Researcher: The target is the GAF domain of sensor protein LytS from Streptococcus agalactiae serotype III: LTPQSARSVCEIIKRHTNFDAVGLTDRSNVLAHIGVGHDHHIAGQPVKTDLSKSVIFDGEPRIAQDKAAISCPDHNCQLNSAIVVPLKINDKTVGALKMYFAGDKTMSEVEENLVLGLAQIFSGQ

The starting antibody Fv, with heavy (HC) and light (LC) chains each numbered sequentially, is: VH: QVQLVQSGAEVKKPGSSVKVSCKASGGTSIFQAISWVRQAPGQGLEYLGWIMFSFGSTKYNEKFKGRVTITADKSTSTAYMELSSLRSEDTAVYYCARLLSFIVSASNNDAYWGQGTMVTVSS VL: DVVMTQSPLSLPVTLGQPASISCRSSQSLLYEFYGEVLYWFQQRPGQSPRRLIYKASFRDSGVPDRFSGSGSGTDFTLKISRVEAEDVGVYYCMQDRRFLITFGQGTKLEIK

The predicted pose of the binder on its target:
Amino acid sequence: LTPQSARSVCEIIKRHTNFDAVGLTDRSNVLAHIGVGHDHHIAGQPVKTDLSKSVIFDGEPRIAQDKAAISCPDHNCQLNSAIVVPLKINDKTVGALKMYFAGDKTMSEVEENLVLGLAQIFSGQ
Amino acid sequence: QVQLVQSGAEVKKPGSSVKVSCKASGGTSIFQAISWVRQAPGQGLEYLGWIMFSFGSTKYNEKFKGRVTITADKSTSTAYMELSSLRSEDTAVYYCARLLSFIVSASNNDAYWGQGTMVTVSS
Amino acid sequence: DVVMTQSPLSLPVTLGQPASISCRSSQSLLYEFYGEVLYWFQQRPGQSPRRLIYKASFRDSGVPDRFSGSGSGTDFTLKISRVEAEDVGVYYCMQDRRFLITFGQGTKLEIK
């Protein structure tokens, strides 16, 4: 994925879901981030959160249920919950798909299942 | 509160298989994992493996790889452990437990164990 | 695989006296994003195990404050400041580094 194609993918996902933000990373850097937090989740910058780093490192997904669990270093970040899933090729993690709610929204089983389906599509499965 | 309720005791002959179920009452997240642990009479705890419900991600203790299969059904909130080619040494209480968490929260720290399922392998 | 070694394996203790159980791991249990991934469980006779301590030193809800955990790296200790009759059982350390769980052999605590 390039940053340009990653941005287009994130825009499509955000348009068709209720998430307030959608992001894509490779193993090291943000490829795209659309929606809330776009001012500090910048394409080309390193992945900063322990949440995303842990998913990339161990290849297992996470759901973060509060701002502290997201671990965004920007103190003004409005994101309050997240699902982060690894993107895998041949059982190797090549990046992550991230989907967020801002404010007091929480992710339901429906949003969780959508993210699982989308992660399979974008991992080439 | 979450409870893990297991299927009932089983008596099996050597060479057969057993499948133990573990239902999570009170619902599950797709990121919750169920671990399986056994304990032979008078012995310590021995880990078998875990499964994450919706992803189907599994990891097995290599000692049991090839004989153990762990599956899950998110729609019923039920995990299963099947052990094949049973031997008398497999006589044990089999527990399911919530020991791993892929849900990140300041307050999410719970560990729960099922009541255990006695599996007796005898000729 | 991370090997967990407990000592002692049998621990007779007089009521009201302290008890101490050691757990050593074959590898450091400091996991970059999770801290010390070491846990202590209690199994009373005839019961399922119950977690006492998570992340080496934090007590679970409802666990009496006479139980404490300490240690780092490869060496960990569970202490009971004053043993009570209800503390009889087997104590296990556990680690879950890289989501591959292993248990120590267990320490049987008895009242002498």
């Amino acid at each position: 994925l390039t940053p340009q194609s990653a941005r287009s993918v994130c825009e499509i996902i955000k348009r068709h879901t209720n998430f307030d933000a959608v992001g894509l990373t490779d193993r090291s850097n943000v490829l795209a981030h659309i929606g809330v937090g776009h001012d500090h989740h910048i394409a080309g910058q390193p992945v900063k959160t322990d949440l995303s780093k842990s998913v990339i490192f161990d290849g297992e997904p996470r759901i973060a249920q509060d701002k502290a669990a997201i671990s965004c270093p920007d103190h003004n970040c409005q994101l309050n919950s997240a699902i982060v899933v690894p993107l895998k090729i041949n059982d190797k993690t090549v990046g992550a798909l991230k989907m967020y709610f801002a404010g007091d929204k929480t992710m339901s089983e429906v949003e969780e299942n959508l993210v699982l389906g989308l992660a399979q599509i974008f991992s080439g499965q | 509160q979450v409870q893990l309720v297991q299927s009932g005791a089983e008596v099996k002959k050597p060479g057969s298989s057993v499948k133990v179920s573990c239902k999570a009452s009170g619902g599950t997240s797709i990121f919750q994992a169920i671990s399986w642990v056994r304990q032979a009479p008078g012995q310590g705890l021995e880990y078998l493996g875990w499964i994450m419900f919706s992803f189907g991600s599994t990891k097995y203790n290599e000692k049991f790889k090839g004989r153990v299969t762990i599956t899950a059904d998110k729609s019923t909130s039920t995990a299963y452990m099947e052990l094949s080619s049973l031997r008398s040494e497999d006589t044990a209480v089999y527990y399911c437990a919530r020991l791993l968490s892929f849900i990140v929260s300041a307050s999410n720290n719970d560990a729960y164990w099922g009541q255990g399922t006695m599996v007796t392998v005898s000729s | 695989d991370v090997v967990m070694t407990q000592s002692p394996l049998s621990l007779p203790v007089t009521l009201g006296q302290p008890a101490s159980i050691s757990c050593r791991s074959s590898q450091s249990l400091l996991y970059e994003f999770y801290g010390e991934v070491l846990y202590w469980f209690q199994q009373r006779p005839g019961q399922s195990p119950r977690r006492l301590i998570y992340k080496a030193s934090f007590r679970d809800s409802g666990v009496p404050d006479r139980f404490s955990g300490s240690g780092s790296g490869t060496d960990f200790t569970l202490k009971i400041s004053r043993v009570e009759a209800e503390d009889v059982g087997v104590y296990y350390c556990m680690q879950d580094r890289r989501f591959l769980i292993t248990f120590g052999q267990g320490t049987k605590l008895e009242i002498k």

Modeller: All structures and binding effects discussed here are inferred by computation, not measured.

Researcher: What does LC F99D do in CDR-L3?

Modeller: Predicted affinity hardly moves, so the starting design remains the baseline. LC Phe99 lies against the target's Asp58 and Glu60, whereas aspartate finds no lasting partner. New hydrogen bonds from HC Ser29 and Ile30 to target Glu112 may offset that loss.

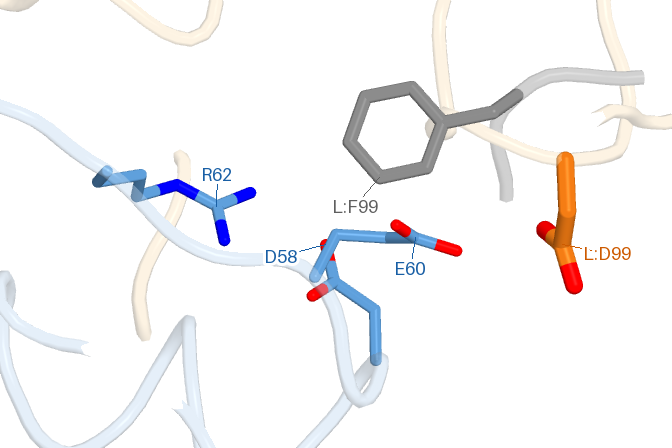
LC F99D near target Asp58, Glu60 and Arg62, with the old side chain gray, the new one orange and target residues blue. Dashes in these pictures mark polar contacts in a single prediction; some don't hold up in repeat predictions, and the text doesn't count them.

Researcher: And HC F55L, in CDR-H2?

Modeller: The modelled interaction is about as strong as before, and the baseline stands. Phenylalanine touches the target's Pro61, Val85 and Leu116. Leucine gives up Val85 but keeps the others, so a smaller hydrophobic residue seems adequate.

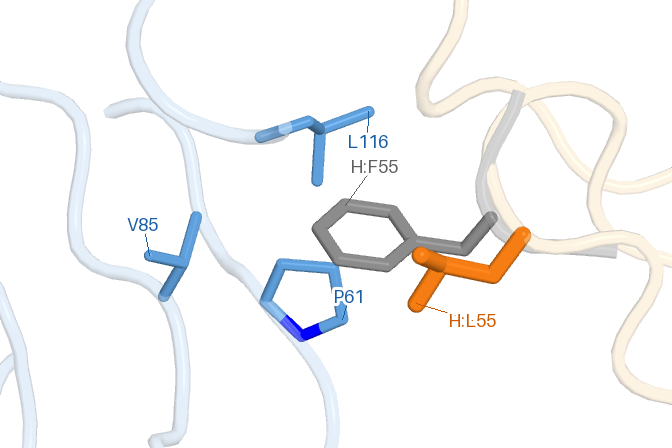
HC F55L with target Pro61, Val85 and Leu116.

Researcher: What about HC V104E in CDR-H3?

Modeller: Predicted affinity is essentially unchanged, and valine stays. Glutamate trades packing against target Arg62 and Ala69 for an Arg62 salt bridge and contact with Ala64, while LC Tyr34 loses its hold on that arginine. The backbone hydrogen bonds to target Ile63 and Gln65 survive, which may explain the tolerance.

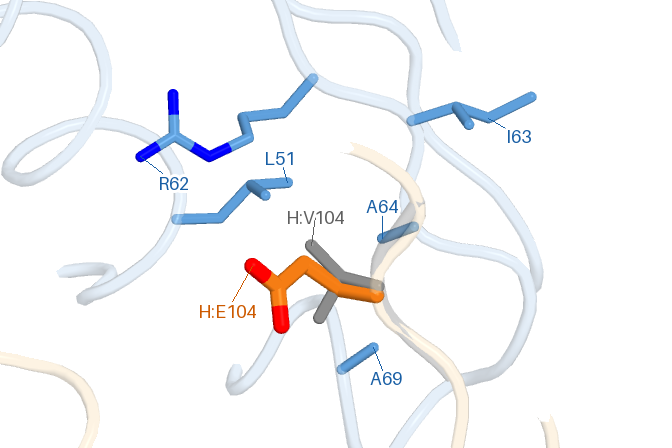
HC V104E with target Arg62, Ile63, Ala64 and Ala69.

Researcher: How does the neighbouring replacement, HC I103E, fare?

Modeller: It is expected to reduce affinity and is dropped. Isoleucine rests against the target's Ile63 and Gln65, but glutamate keeps only Ile63, and HC Ser57 loses its hydrogen bond to target Glu60. Placing a charge against a hydrophobic strand residue probably carries a desolvation cost.

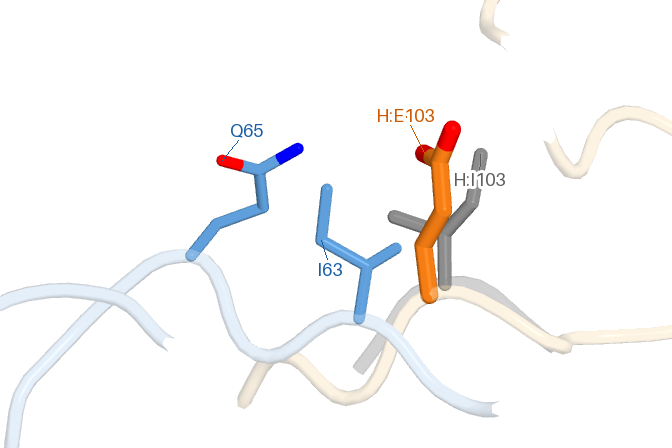
HC I103E beside target Ile63 and Gln65.

Researcher: What happens with HC S57R in CDR-H2?

Modeller: There is no clear predicted gain or loss, so serine remains. Its hydrogen bond to target Glu60 becomes a salt bridge with arginine, but the new positive charge also sits near target Lys88. Attraction and repulsion may roughly cancel.

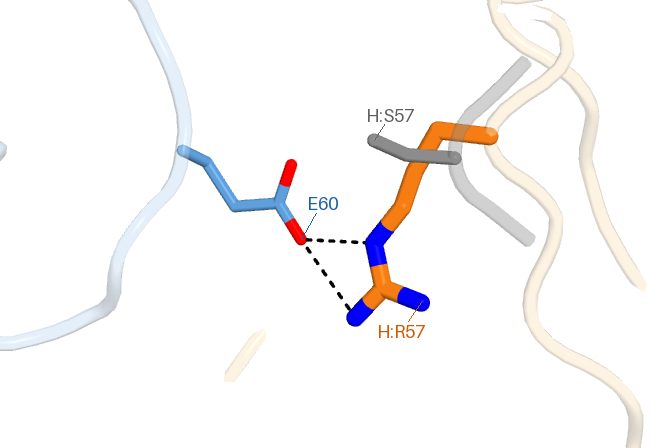
HC S57R beside target Glu60.

Researcher: Back in CDR-L3, what does LC F99L give?

Modeller: A slight predicted gain, making this design the baseline. Leucine touches target Asp58 and Glu60 just as phenylalanine does, so local contacts don't explain the difference. Elsewhere, HC Ser29 and Ile30 gain hydrogen bonds to target Glu112, while LC Tyr34 lets go of target Arg62.

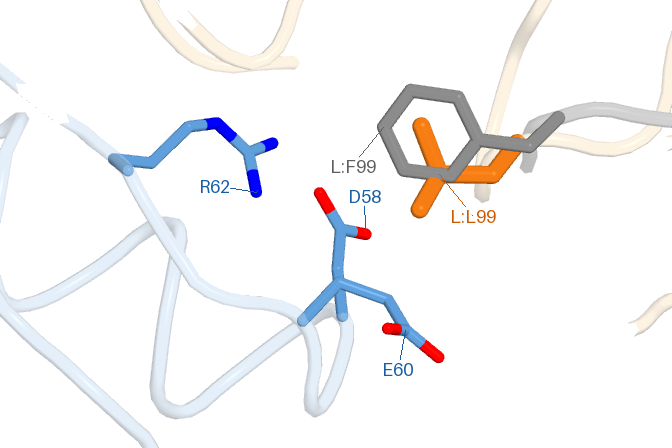
LC F99L with target Asp58, Glu60 and Arg62.

Researcher: And HC F31R, in CDR-H1?

Modeller: Predicted affinity falls, and phenylalanine stays. Its ring sits against Pro61, Ile63, Ile83 and Glu112 of the target. Arginine instead forms a salt bridge with Glu112 and a hydrogen bond to the target's Met107 backbone, and the antibody shifts position. Those polar links apparently cannot replace the ring's fit on a largely hydrophobic patch.

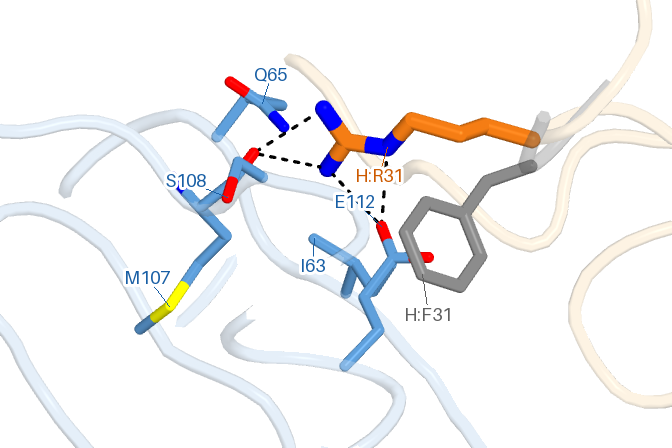
HC F31R near target Ile63, Met107 and Glu112, with the old binder laid onto the new pose.

Researcher: What if HC M52N in CDR-H2 comes together with LC F33L in CDR-L1?

Modeller: That design is predicted to bind more weakly, so neither is kept. HC Met52 lies against target Glu60 and Pro61, which asparagine only grazes. LC Phe33 spans Asp50, Lys53, Ser54 and Phe57 on a target helix, where leucine reaches just Asp50 and Leu51. Both sites lose packing, and either could be responsible.

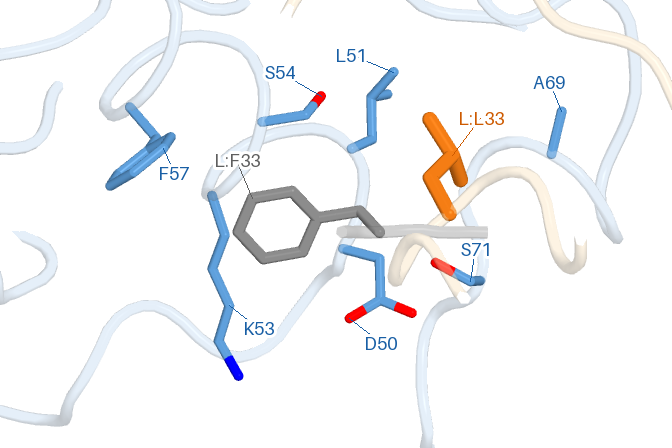
LC F33L with target Asp50, Leu51, Lys53, Ser54 and Phe57.

Researcher: How about HC A106S in CDR-H3 with LC L99N in CDR-L3?

Modeller: The modelled interaction gets stronger, and both enter the baseline. HC Ser106 keeps alanine's backbone hydrogen bond to target Asp66 and adds one from its hydroxyl, while HC Ser105 also bonds to that aspartate. LC Asn99 exchanges leucine's packing for a hydrogen bond to target Asp58. Neutral donors plausibly suit these carboxylates, though neither replacement can be credited alone.

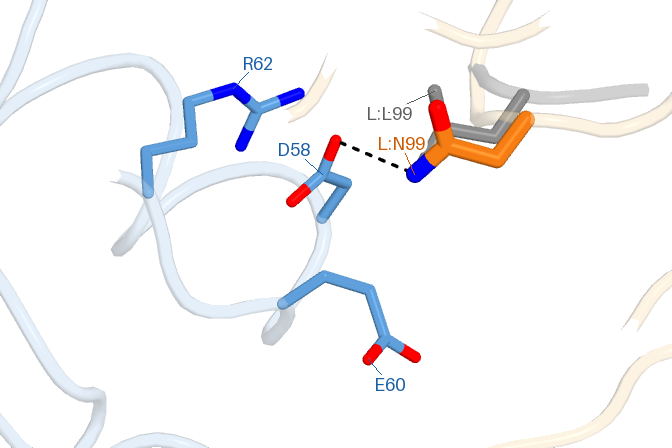
LC L99N with target Asp58, Glu60 and Arg62.

Researcher: What comes of pairing HC V104F in CDR-H3 with LC Y31S in CDR-L1?

Modeller: A predicted loss, leaving the baseline as it is. HC Phe104 preserves the backbone bonds to target Ile63 and Gln65 but leans on Arg62 instead of Ala69. LC Ser31 loses tyrosine's contact with target Phe57. The cost could come from uncovering that ring, from the extra bulk in CDR-H3, or both.

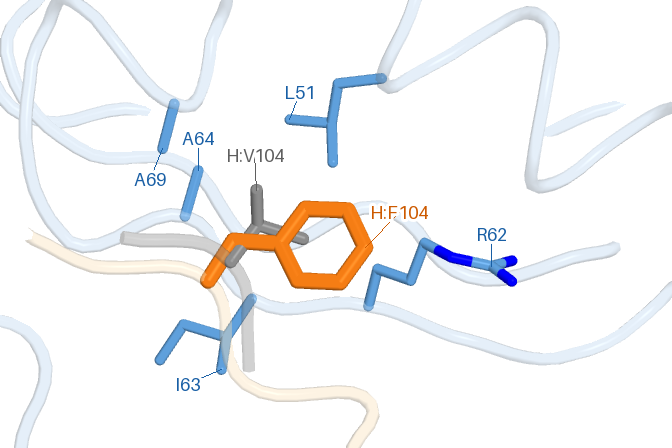
HC V104F with target Arg62, Ile63 and Ala69.

Researcher: And LC Y31L with LC Y34E, both in CDR-L1?

Modeller: Predicted affinity stays about level, and the pair is not carried forward. Leucine maintains the contact with target Phe57. LC Tyr34 has no stable partner in this baseline, whereas glutamate hydrogen-bonds to target Ser54 and forms a salt bridge with Arg62. It also approaches target Asp58, whose like charge may cancel the benefit.

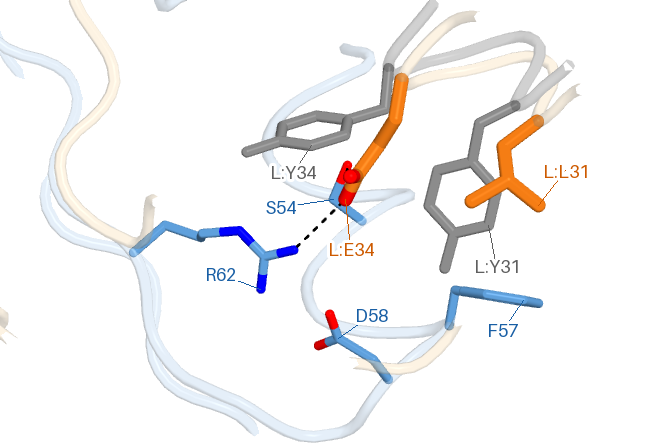
LC Y31L and Y34E with target Ser54, Phe57, Asp58 and Arg62.

Researcher: What does HC S101E do in CDR-H3?

Modeller: Predicted affinity probably falls, so serine is retained. Either side chain only brushes target Arg62, and glutamate forms no salt bridge with it. The contacts offer no clear reason for a loss.

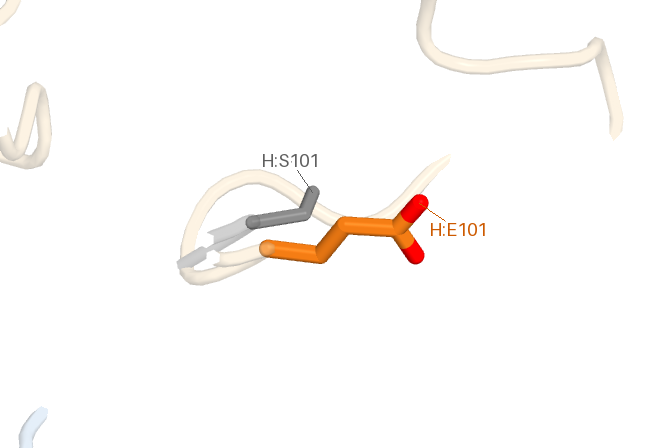
HC S101E, with no target residue close enough to be drawn.

Researcher: What about HC S54G in CDR-H2?

Modeller: This replacement is expected to enhance affinity and joins the baseline. Serine rests against target Leu116, which glycine scarcely reaches, but neighbouring HC Phe55 gains contact with target Val85. Glycine's small size or backbone freedom may let that ring settle better onto the hydrophobic surface.

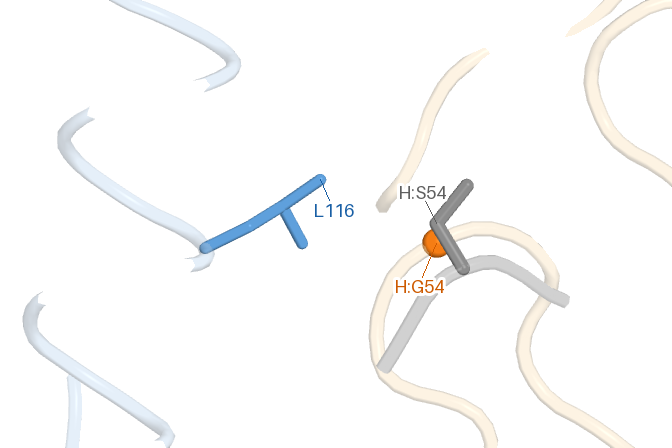
HC S54G beside target Leu116.

Researcher: How does HC F31E fare in CDR-H1?

Modeller: The modelled interaction gets far weaker, and the design is set aside. Phenylalanine covers target Pro61, Arg62, Ile63 and Ile83, while glutamate retains only Ile63. HC Val104 also loses its backbone bond to target Gln65. As with arginine, a charged group seems a poor substitute for the ring.

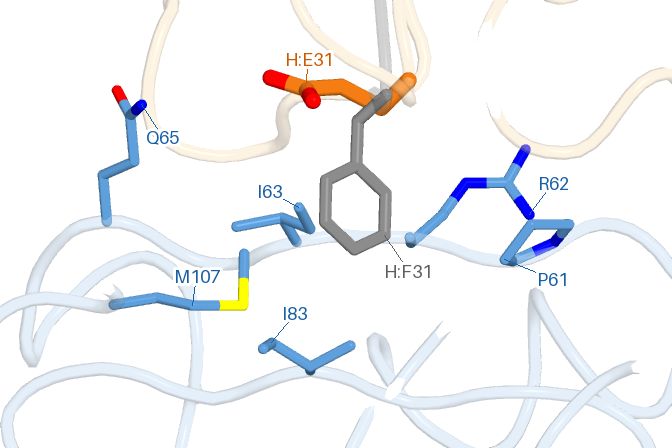
HC F31E with target Pro61, Arg62, Ile63 and Ile83.

Researcher: And HC I30N, next door?

Modeller: Affinity is expected to stay much the same, so isoleucine remains. Its packing against target Glu112 and Leu116 gives way to asparagine's hydrogen bonds with Glu112 and Asn113. HC Lys74 gains a salt bridge to target Glu109, while HC Phe55 loses target Val115 and Ala119. It looks like an even trade of nonpolar for polar contacts.

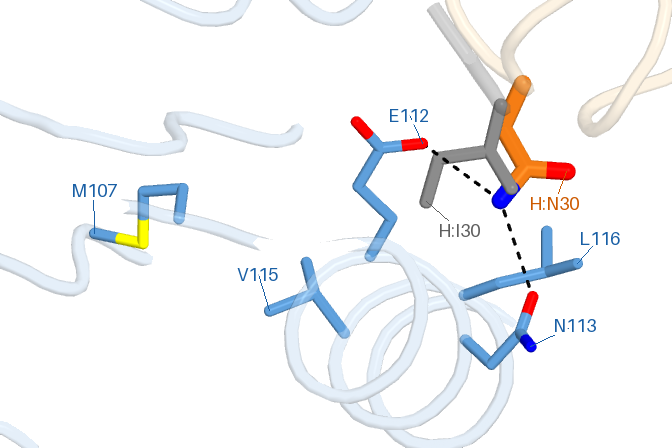
HC I30N with target Glu112, Asn113 and Leu116.

Researcher: What is the effect of LC R97L in CDR-L3?

Modeller: No appreciable change is predicted, and the baseline holds. Neither arginine nor leucine makes lasting contact with the target, which probably explains why removing the charge matters so little.

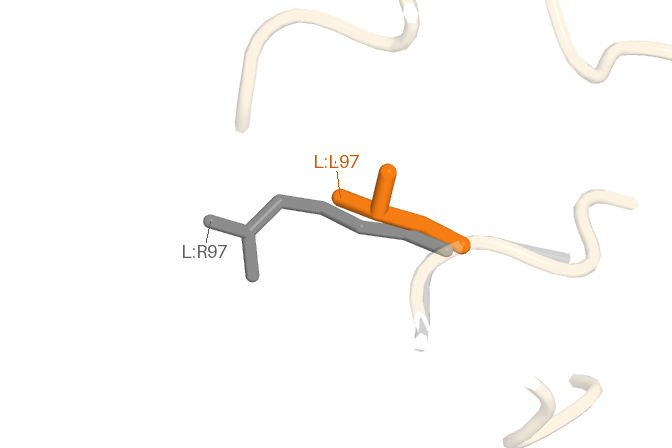
LC R97L, with no target residue near enough to be shown.

Researcher: What about HC F31K in CDR-H1?

Modeller: Predicted affinity falls sharply, so phenylalanine is kept. Lysine touches target Ile63 and forms a salt bridge with Glu112, but abandons Pro61, Arg62 and Ile83. With arginine, glutamate and lysine all giving predicted losses, the likely cause is lost hydrophobic coverage, whatever the sign of the charge.

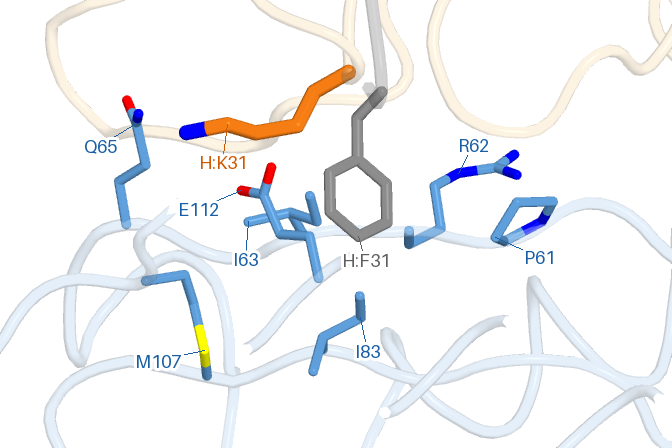
HC F31K with target Pro61, Ile63, Ile83 and Glu112.

Researcher: And LC R98I in CDR-L3?

Modeller: The design is predicted to bind about as tightly as the baseline and is not adopted. Arginine lies against target Phe57, which isoleucine only skims. A new hydrogen bond from LC Tyr31 to target Asp58 may compensate.

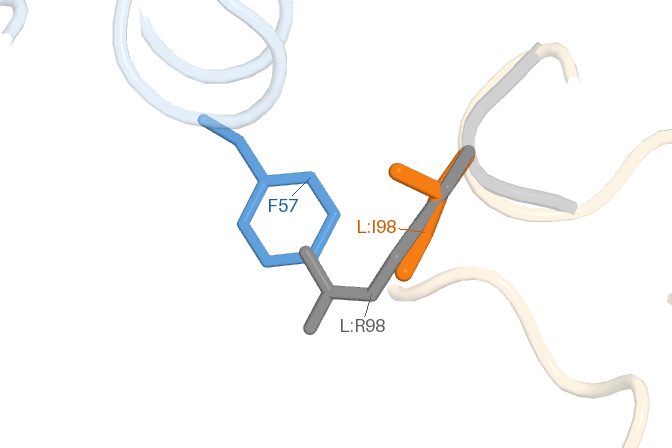
LC R98I beside target Phe57.

Researcher: What does HC S101D in CDR-H3 do alongside LC Y31L in CDR-L1?

Modeller: The modelled interaction is little changed, and neither is kept. Aspartate, like serine, has only marginal contact with target Arg62, and leucine again takes over tyrosine's contact with target Phe57. HC Ser105 loses its hydrogen bond to target Asp66 while LC Arg98 gains one to the Phe57 backbone, perhaps balancing out.

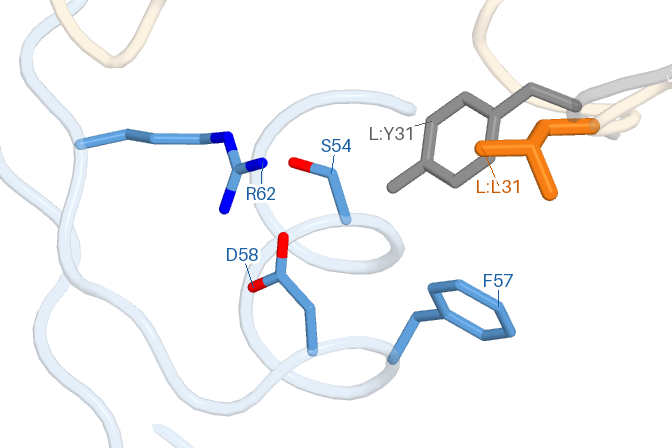
LC Y31L with target Ser54, Phe57, Asp58 and Arg62.

Researcher: Which design is best overall?

Modeller: The one carrying HC S54G, HC A106S and LC F99N, which is predicted to bind far more tightly than the start: VH: QVQLVQSGAEVKKPGSSVKVSCKASGGTSIFQAISWVRQAPGQGLEYLGWIMFGFGSTKYNEKFKGRVTITADKSTSTAYMELSSLRSEDTAVYYCARLLSFIVSSSNNDAYWGQGTMVTVSS VL: DVVMTQSPLSLPVTLGQPASISCRSSQSLLYEFYGEVLYWFQQRPGQSPRRLIYKASFRDSGVPDRFSGSGSGTDFTLKISRVEAEDVGVYYCMQDRRNLITFGQGTKLEIK

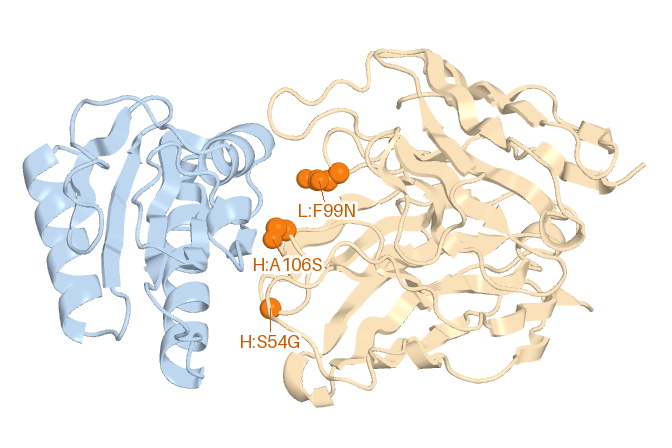
The whole final complex, with the target pale blue, the binder pale orange and side chains that differ from the start as orange spheres.

Researcher: So what does this target want from a binder?

Modeller: The predictions favor a hydrophobic centre, most clearly phenylalanine at HC 31 over target Pro61, Ile63 and Ile83. Nearby, they favor phenylalanine or leucine at HC 55 against target Leu116, and glycine over serine at HC 54. In CDR-H3, HC Phe102 and Val104 pair with the target backbone along Ile63 to Gln65, with nonpolar HC Ile103 between them.

Around that centre, they favor neutral hydrogen-bond donors, HC Ser106 for target Asp66 and LC Asn99 for target Asp58, though these are supported only as a pair. Paired replacements also suggest keeping HC Met52 on target Pro61, and LC Phe33 plus tyrosine or leucine at LC 31 on target Phe57.

They argue against either charge at HC 31, glutamate at HC 103, and probably glutamate at HC 101. Designs that add salt bridges bring no predicted gain, so the predictions favor keeping the hydrophobic patch covered over reaching for nearby charges.